A nanobody against a DUF503 domain-containing protein from Myxococcia

The binder covers a patch of this Myxococcia DUF503 domain-containing protein where a helix lies beside beta strands and a short loop. Nonpolar side chains share the surface with aspartates and an arginine. All structures here are predicted, and every change in binding is a computational model's judgment, not a measurement.

The target sequence, which may be one domain of the protein, is: MVVGVVKLRFALPGCASLKDKRRALRSLLDRARSRFTVAVGEVGALEDPASAELGLATVGNDRRVVNAALDQVVSFLDSGGEAVLTERTLEILNL

The starting nanobody is: QVQLVESGGGLVQAGGSLRLSCAASGIDFSIYSLAWYRQDPGKQRALVARIGLGGGTYYDDSVKGRFTISRDNAKNTVHLQMNSLKPEDTAVYYCNARRLLYIGDYWGQGTQVTVSS

The predicted pose of the binder on its target:
């Protein structure tokens, strides 16, 4: 069994307040969940209006397939223009 | 074979401007996160600016309001407009292309920027 886990940090250049961030992030995550079978959520930087820490996870039987699946989700998150990926930490675990 | 080629560096007086350009062959920039990094002697490369797949931008605090990153996917290029240059901006600047979770970045050869006081 292969488990992919990634922690991502996004800059949110259009957000000036936590209210702006929460609205933008809710919209982004809802769209991601509707398009992909993936566990995704905000996991840090909760009080920073200019950034968000997101966690992603998925499972499969091949490391390359799991990496490609997570990369598609991350590419989608970065493609809308409202969020810019600045950091990432990927772990692919063989269990 | 992937190649990133930087241009536009050089010597400029403080308060001046430069426009760095990076052209790629062997990859399609449209699916890459693009960035400019700088390197000071004896230090690791530091992120200056990044532009995401959707055109969102991030800047280091030291360059906000002075530098502008832009991409032209049709021409397979990324640019850094550097205005109001300071002697502290003196460094080697590198073009970077990153597939978000894929192993390995692509890097240019670097272009020297020197700002005289």

Numbering is sequential along each chain and follows no antibody scheme. At the start, the binder's CDR2 loop meets the helix around target Asp78 and reaches the strands through Tyr58. Its CDR3 loop lays Leu100 and Leu101 between helix and strand, while binder Arg99 pairs with target Asp71. Each round alters the best design so far and is compared with it.

The first round changes leucine 101 to tyrosine and isoleucine 103 to glycine, both in CDR3. The calculation strongly disfavors the pair. Binder Leu101 lay against target Leu70, Asp71, Val74 and Arg88, whereas Ile103 had no lasting contact. The variant cannot be placed reliably on the target. A long, rigid ring may fit poorly in the leucine's space, though the two substitutions are not separated here.

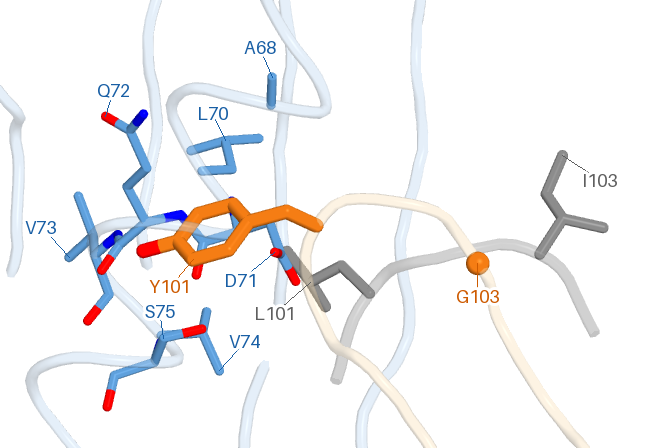
Leucine 101 to tyrosine and isoleucine 103 to glycine, overlaid on the earlier pose near target Leu70, Asp71 and Val74, with old side chains gray, new ones orange and target residues blue. The close-ups each come from a single predicted structure, whose polar contacts are dashed; some don't hold up in repeat predictions, and the text doesn't count them.

Round two combines leucine 34 to methionine, in CDR1, with leucine 101 to tyrosine. This too is strongly disfavored. Binder Leu34 makes no regular contact with the target, and again no dependable binding position emerges. The shared tyrosine is the likelier cause.

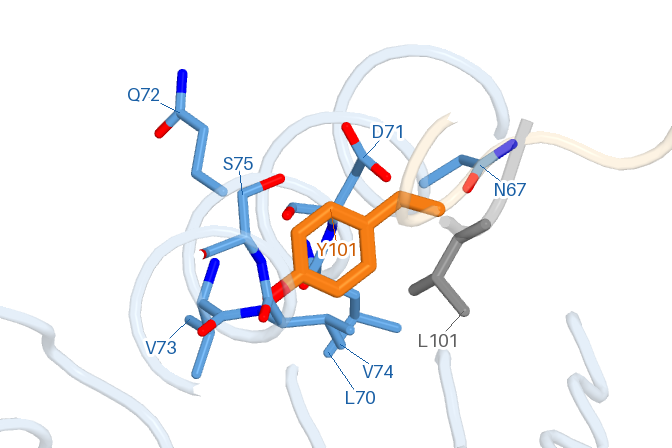
Leucine 101 to tyrosine, overlaid on the earlier pose near target Leu70, Asp71 and Val74.

In CDR2, round three takes glycine 56 to leucine and tyrosine 58 to arginine, and the calculation comes down heavily against it. Binder Gly56 only grazed target Gly81 and Val84, while Tyr58 rested on Ala11 and Thr86. With the placement uncertain, one can only infer that leucine crowds the target loop or that a charge is unwelcome on this largely nonpolar spot.

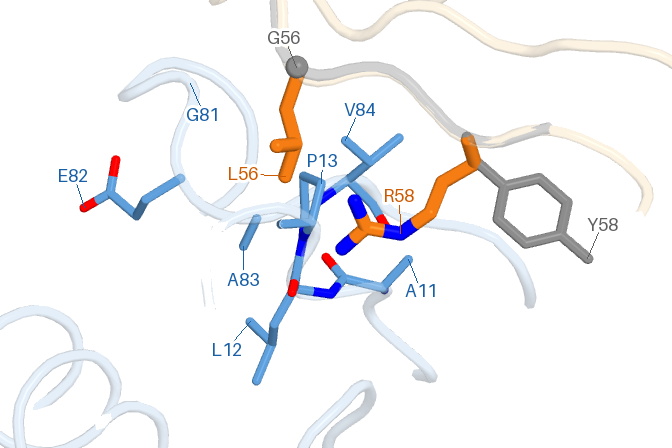
Glycine 56 to leucine and tyrosine 58 to arginine, overlaid on the earlier pose near target Ala11, Gly81 and Val84.

Round four substitutes leucine 53 to lysine and glycine 54 to threonine. The result is disfavored by a wide margin. Binder Leu53 covered target Ser75, Asp78 and Ser79, and the backbones of both Leu53 and Gly54 hydrogen-bonded to Asp78. Lysine might seem a natural partner for that aspartate, but no convincing complex appears. A side chain at 54 could obstruct the close approach of the backbones.

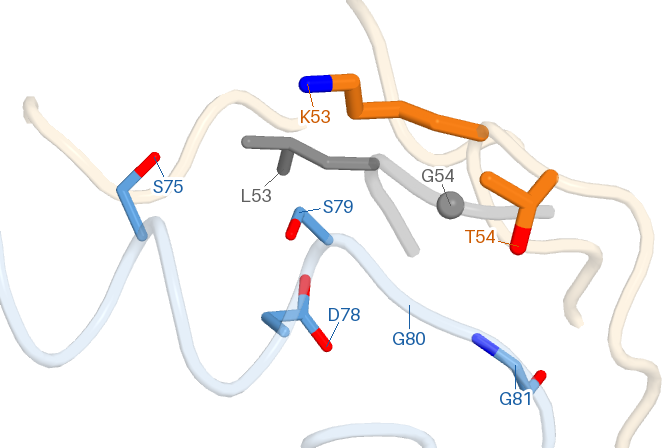
Leucine 53 to lysine and glycine 54 to threonine beside target Ser75, Asp78 and Ser79.

Leucine 53 to valine and glycine 54 to lysine follow in round five, and are strongly disfavored by the calculation. The same hydrogen bonds to target Asp78 are at stake, and the binder again lacks a settled position. Glycine can adopt backbone angles that other residues find costly, which may matter in this turn.

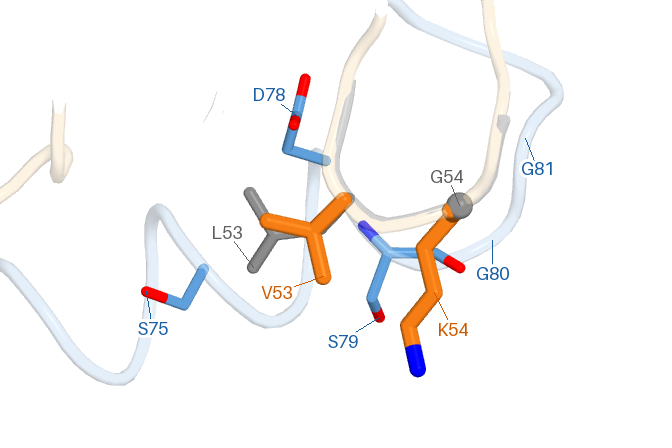
Leucine 53 to valine and glycine 54 to lysine, overlaid on the earlier pose near target Asp78 and Ser79.

Round six brings glycine 54 to alanine and leucine 100 to isoleucine. The calculation disfavors them sharply. Binder Leu100 nestled against target Val74, Ser75 and Leu85, with its backbone bonded to Arg88. Isoleucine branches closer to the backbone, and alanine adds a methyl group next to target Asp78. Either might explain why the model no longer finds a reliable fit.

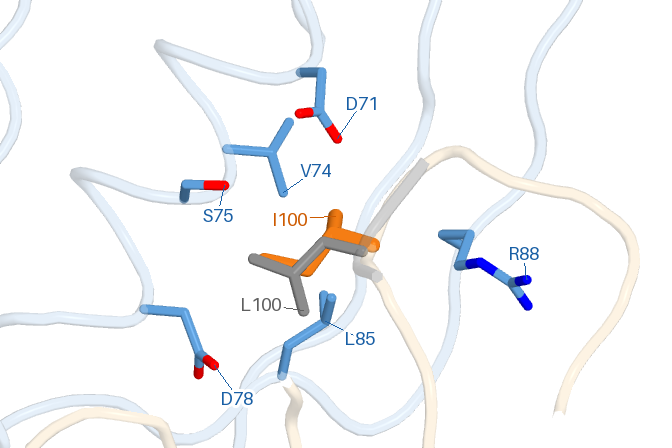
Leucine 100 to isoleucine among target Val74, Ser75, Leu85 and Arg88.

With glycine 56 to tyrosine and arginine 99 to valine, round seven is heavily disfavored. Valine cannot keep binder Arg99's salt bridge to target Asp71, and tyrosine puts a large ring where glycine just brushed target Gly81. Both are plausible costs, but the predicted complex is too uncertain to tell them apart.

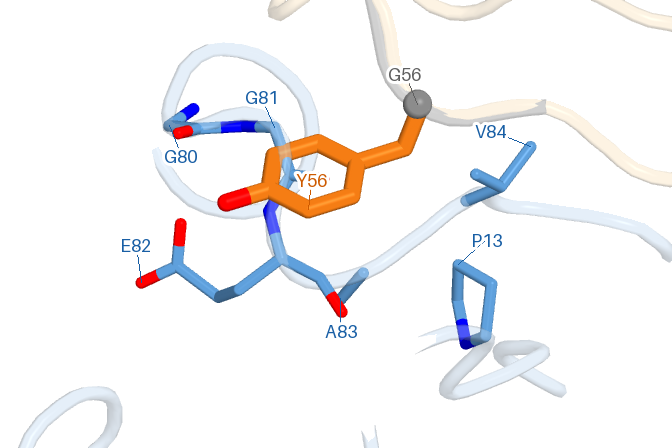
Glycine 56 to tyrosine, overlaid on the earlier pose near target Gly81 and Val84.

Round eight pairs glycine 54 to leucine with tyrosine 58 to phenylalanine. The calculation strongly prefers the unchanged design, and gives the variant no trustworthy placement. Phenylalanine retains the ring that met target Ala11 and Thr86, so suspicion falls mainly on losing the glycine beside target Asp78. Every replacement of binder Gly54 has fared badly, though always alongside another substitution.

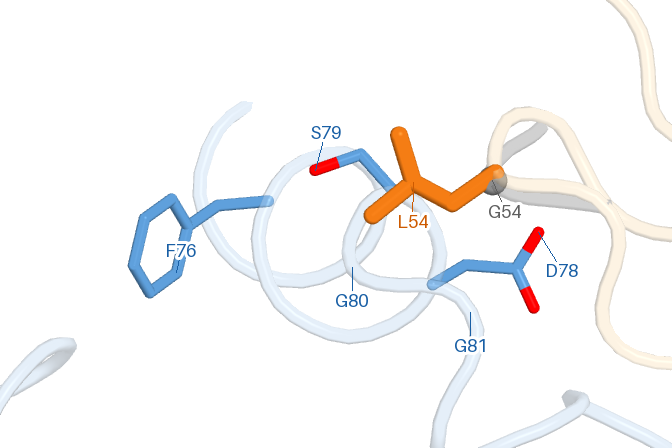
Glycine 54 to leucine, overlaid on the earlier pose near target Asp78, Ser79 and Gly80.

Glycine 56 to alanine and tyrosine 58 to isoleucine make up round nine, which is favored by the calculation. Binder Ala56 now sits against target Gly81, and Ile58 meets target Val84 in place of the tyrosine's partners, Ala11 and Thr86. Both additions are compact and nonpolar, and isoleucine against valine is a natural hydrophobic match. The two are carried forward together.

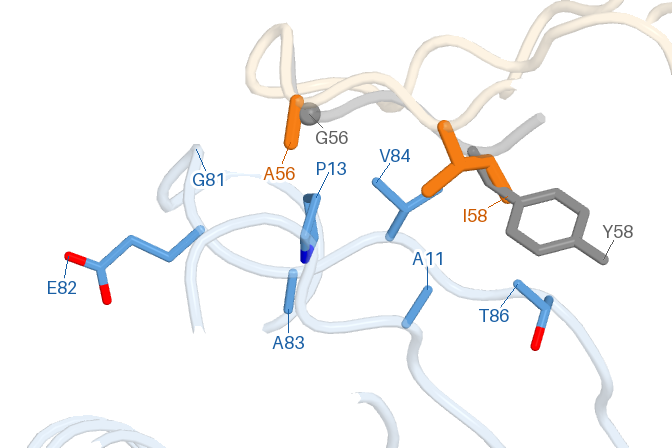
Glycine 56 to alanine and tyrosine 58 to isoleucine near target Ala11, Gly81, Val84 and Thr86.

Round ten tries leucine 53 to phenylalanine and leucine 101 to glutamine. Here the calculation is strongly unfavorable and offers no dependable complex. Glutamine would bring a polar amide to the place where binder Leu101 covered target Leu70 and Val74, probably a poor exchange. The ring at 53 may also crowd target Ser75 and Asp78.

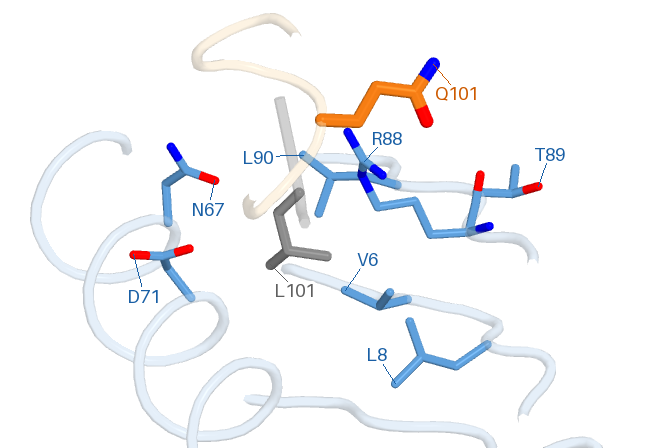
Leucine 101 to glutamine near target Val6, Asp71, Arg88 and Leu90.

Round eleven returns alanine 56 to glycine and changes isoleucine 103 to glycine. The calculation favors this, making it the best design so far. Binder residue 56 goes back to skimming the target, and 103 has no stable contact in either form. However, binder Leu101 gains target Val6 and Leu90, and its backbone bonds to Arg88 as binder Tyr102 loses such a bond. Glycine at 103 may let CDR3 settle differently. The outcome also suggests that Ala56 was dispensable and that Tyr101 was the trouble in round one.

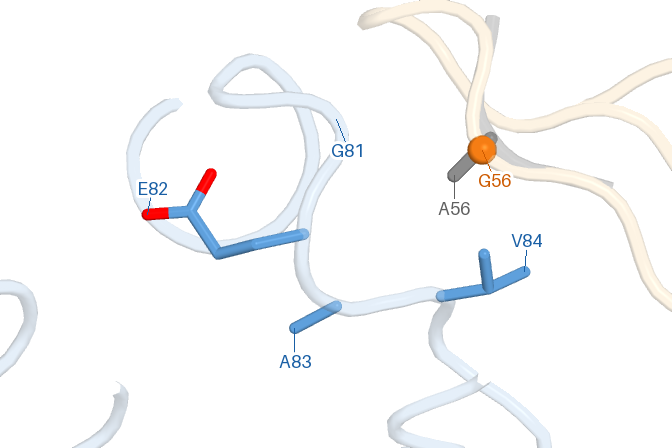
Alanine 56 to glycine beside target Gly81 and Val84.

In round twelve, leucine 100 goes to valine and leucine 101 to methionine. The pair is disfavored. Binder Val100 keeps the leucine's partners, target Val74, Ser75, Asp78 and Leu85, and Met101 keeps its predecessor's while adding Val74. Binder Arg99 and Gly103 even gain backbone bonds to target Arg88, and Ile58 makes contact with Val84. The contacts do not explain the setback, although the leucines may simply fill the space better.

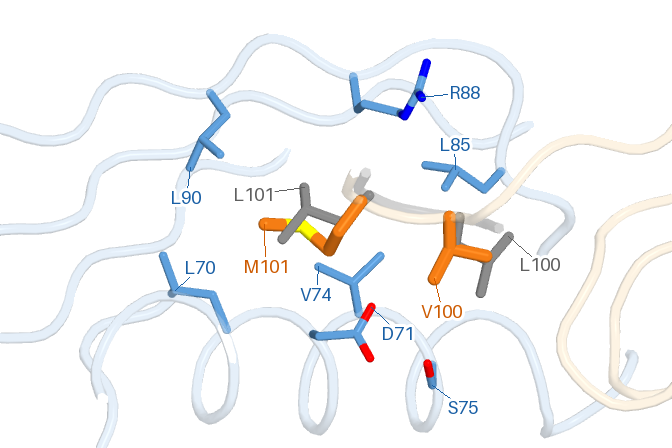
Leucine 100 to valine and leucine 101 to methionine among target Leu70, Val74, Leu85 and Leu90.

Arginine 98 to glutamate and arginine 99 to tyrosine come in round thirteen, and the calculation disfavors them strongly. Binder Arg98 stood near the like charge of target Arg88, so reversing it looks attractive on paper. But Tyr99 gives up the salt bridge to target Asp71, and the binder finds no secure position. As in round seven, losing that bridge may be the larger cost.

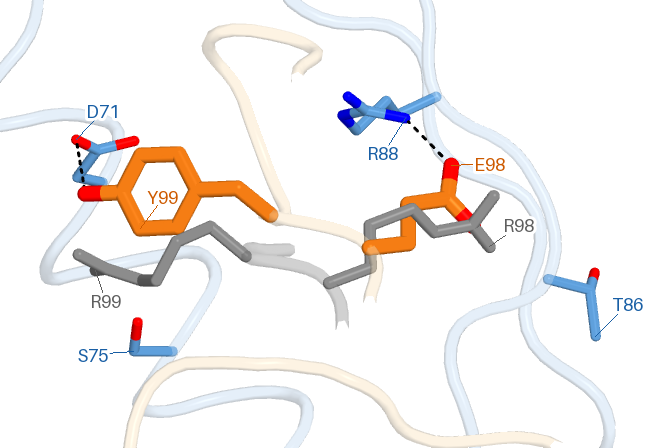
Arginine 98 to glutamate and arginine 99 to tyrosine near target Asp71 and Arg88.

Round fourteen changes leucine 53 to threonine and tyrosine 102 to asparagine. The calculation favors the result, and both substitutions are kept. Binder Thr53 gives up contact with target Ser75 but retains the backbone bond to Asp78 and adds a side-chain hydrogen bond to it. Binder Asn102 hydrogen-bonds to target Asn67, where the tyrosine leaned on Asn67 and Leu90. Binder Ile58 also touches target Val84 again. Small polar groups appear to suit these polar edges, though neither can be credited alone.

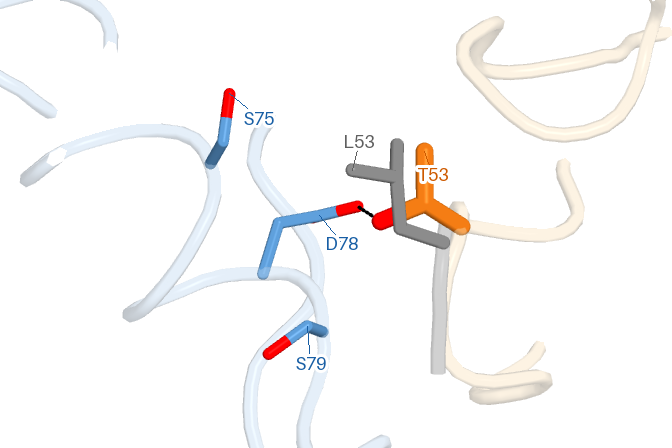
Leucine 53 to threonine beside target Ser75, Asp78 and Ser79.

Isoleucine 58 to leucine and asparagine 102 to tyrosine, in round fifteen, are disfavored by the calculation. Binder Leu58 meets target Ala11 instead of Val84, and Tyr102 rests on target Asn67 without the hydrogen bond. Either change could account for the weaker predicted binding.

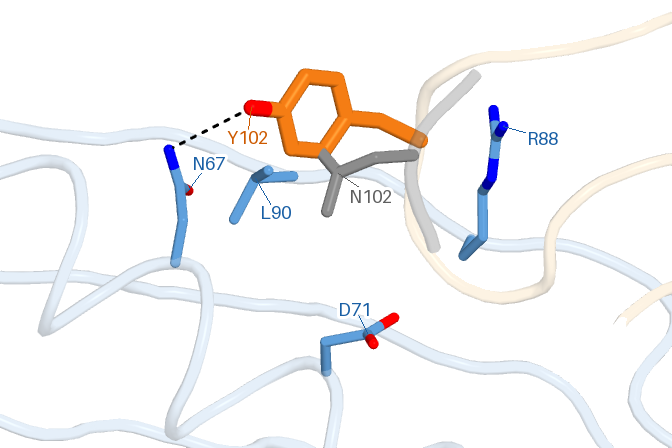
Asparagine 102 to tyrosine near target Asn67, Arg88 and Leu90.

Round sixteen joins leucine 101 to tyrosine with asparagine 102 to tyrosine, and is strongly disfavored. Binder Leu101 reached target Val6, Leu70, Asp71, Val74 and Leu90, but Tyr101 lies only against Asn67 and Asp71, abandoning the hydrophobic residues. Binder Tyr102 hardly reaches target Asn67, and Leu100 loses target Ser75. Since Tyr102 was present in earlier well-placed designs, the ring at 101 is probably the main cause.

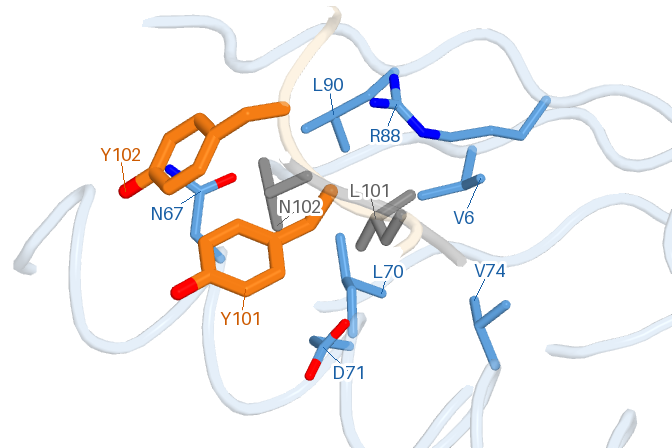
Leucine 101 to tyrosine and asparagine 102 to tyrosine near target Asn67, Leu70, Val74 and Leu90.

The best design overall comes from round fourteen and differs from the start at Thr53, Ile58, Asn102 and Gly103. The calculation favors it greatly over the starting nanobody and predicts its interface with confidence.

Its sequence is: QVQLVESGGGLVQAGGSLRLSCAASGIDFSIYSLAWYRQDPGKQRALVARIGTGGGTIYDDSVKGRFTISRDNAKNTVHLQMNSLKPEDTAVYYCNARRLLNGGDYWGQGTQVTVSS

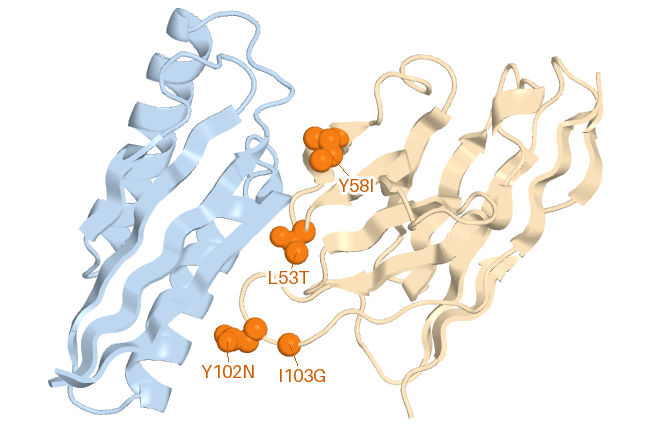
The final complex, with the target pale blue, the binder pale orange and side chains that differ from the start as orange spheres.

Against this target, the predictions favor a hydrophobic center with small polar residues at its edges. Binder Leu100 covers target Val74 and Leu85, and Leu101 reaches Val6, Leu70, Val74 and Leu90. Binder Ile58, with the unchanged Arg50, meets target Val84. Around them, binder Arg99 supplies a positive charge for target Asp71, Arg98 bonds to the backbone of Thr86, Thr53 and the Gly54 backbone bond to Asp78, and Asn102 bonds to Asn67. Glycine at binder 103 may help indirectly through loop shape.

The predictions discourage tyrosine or glutamine at binder 101, any side chain at 54, bulk at 56 and removal of the charge at 99, and they give no reason to replace either central leucine with a similar residue. Because substitutions always came in pairs, these preferences are inferences, best supported where a pattern recurs, as at 54 and 101.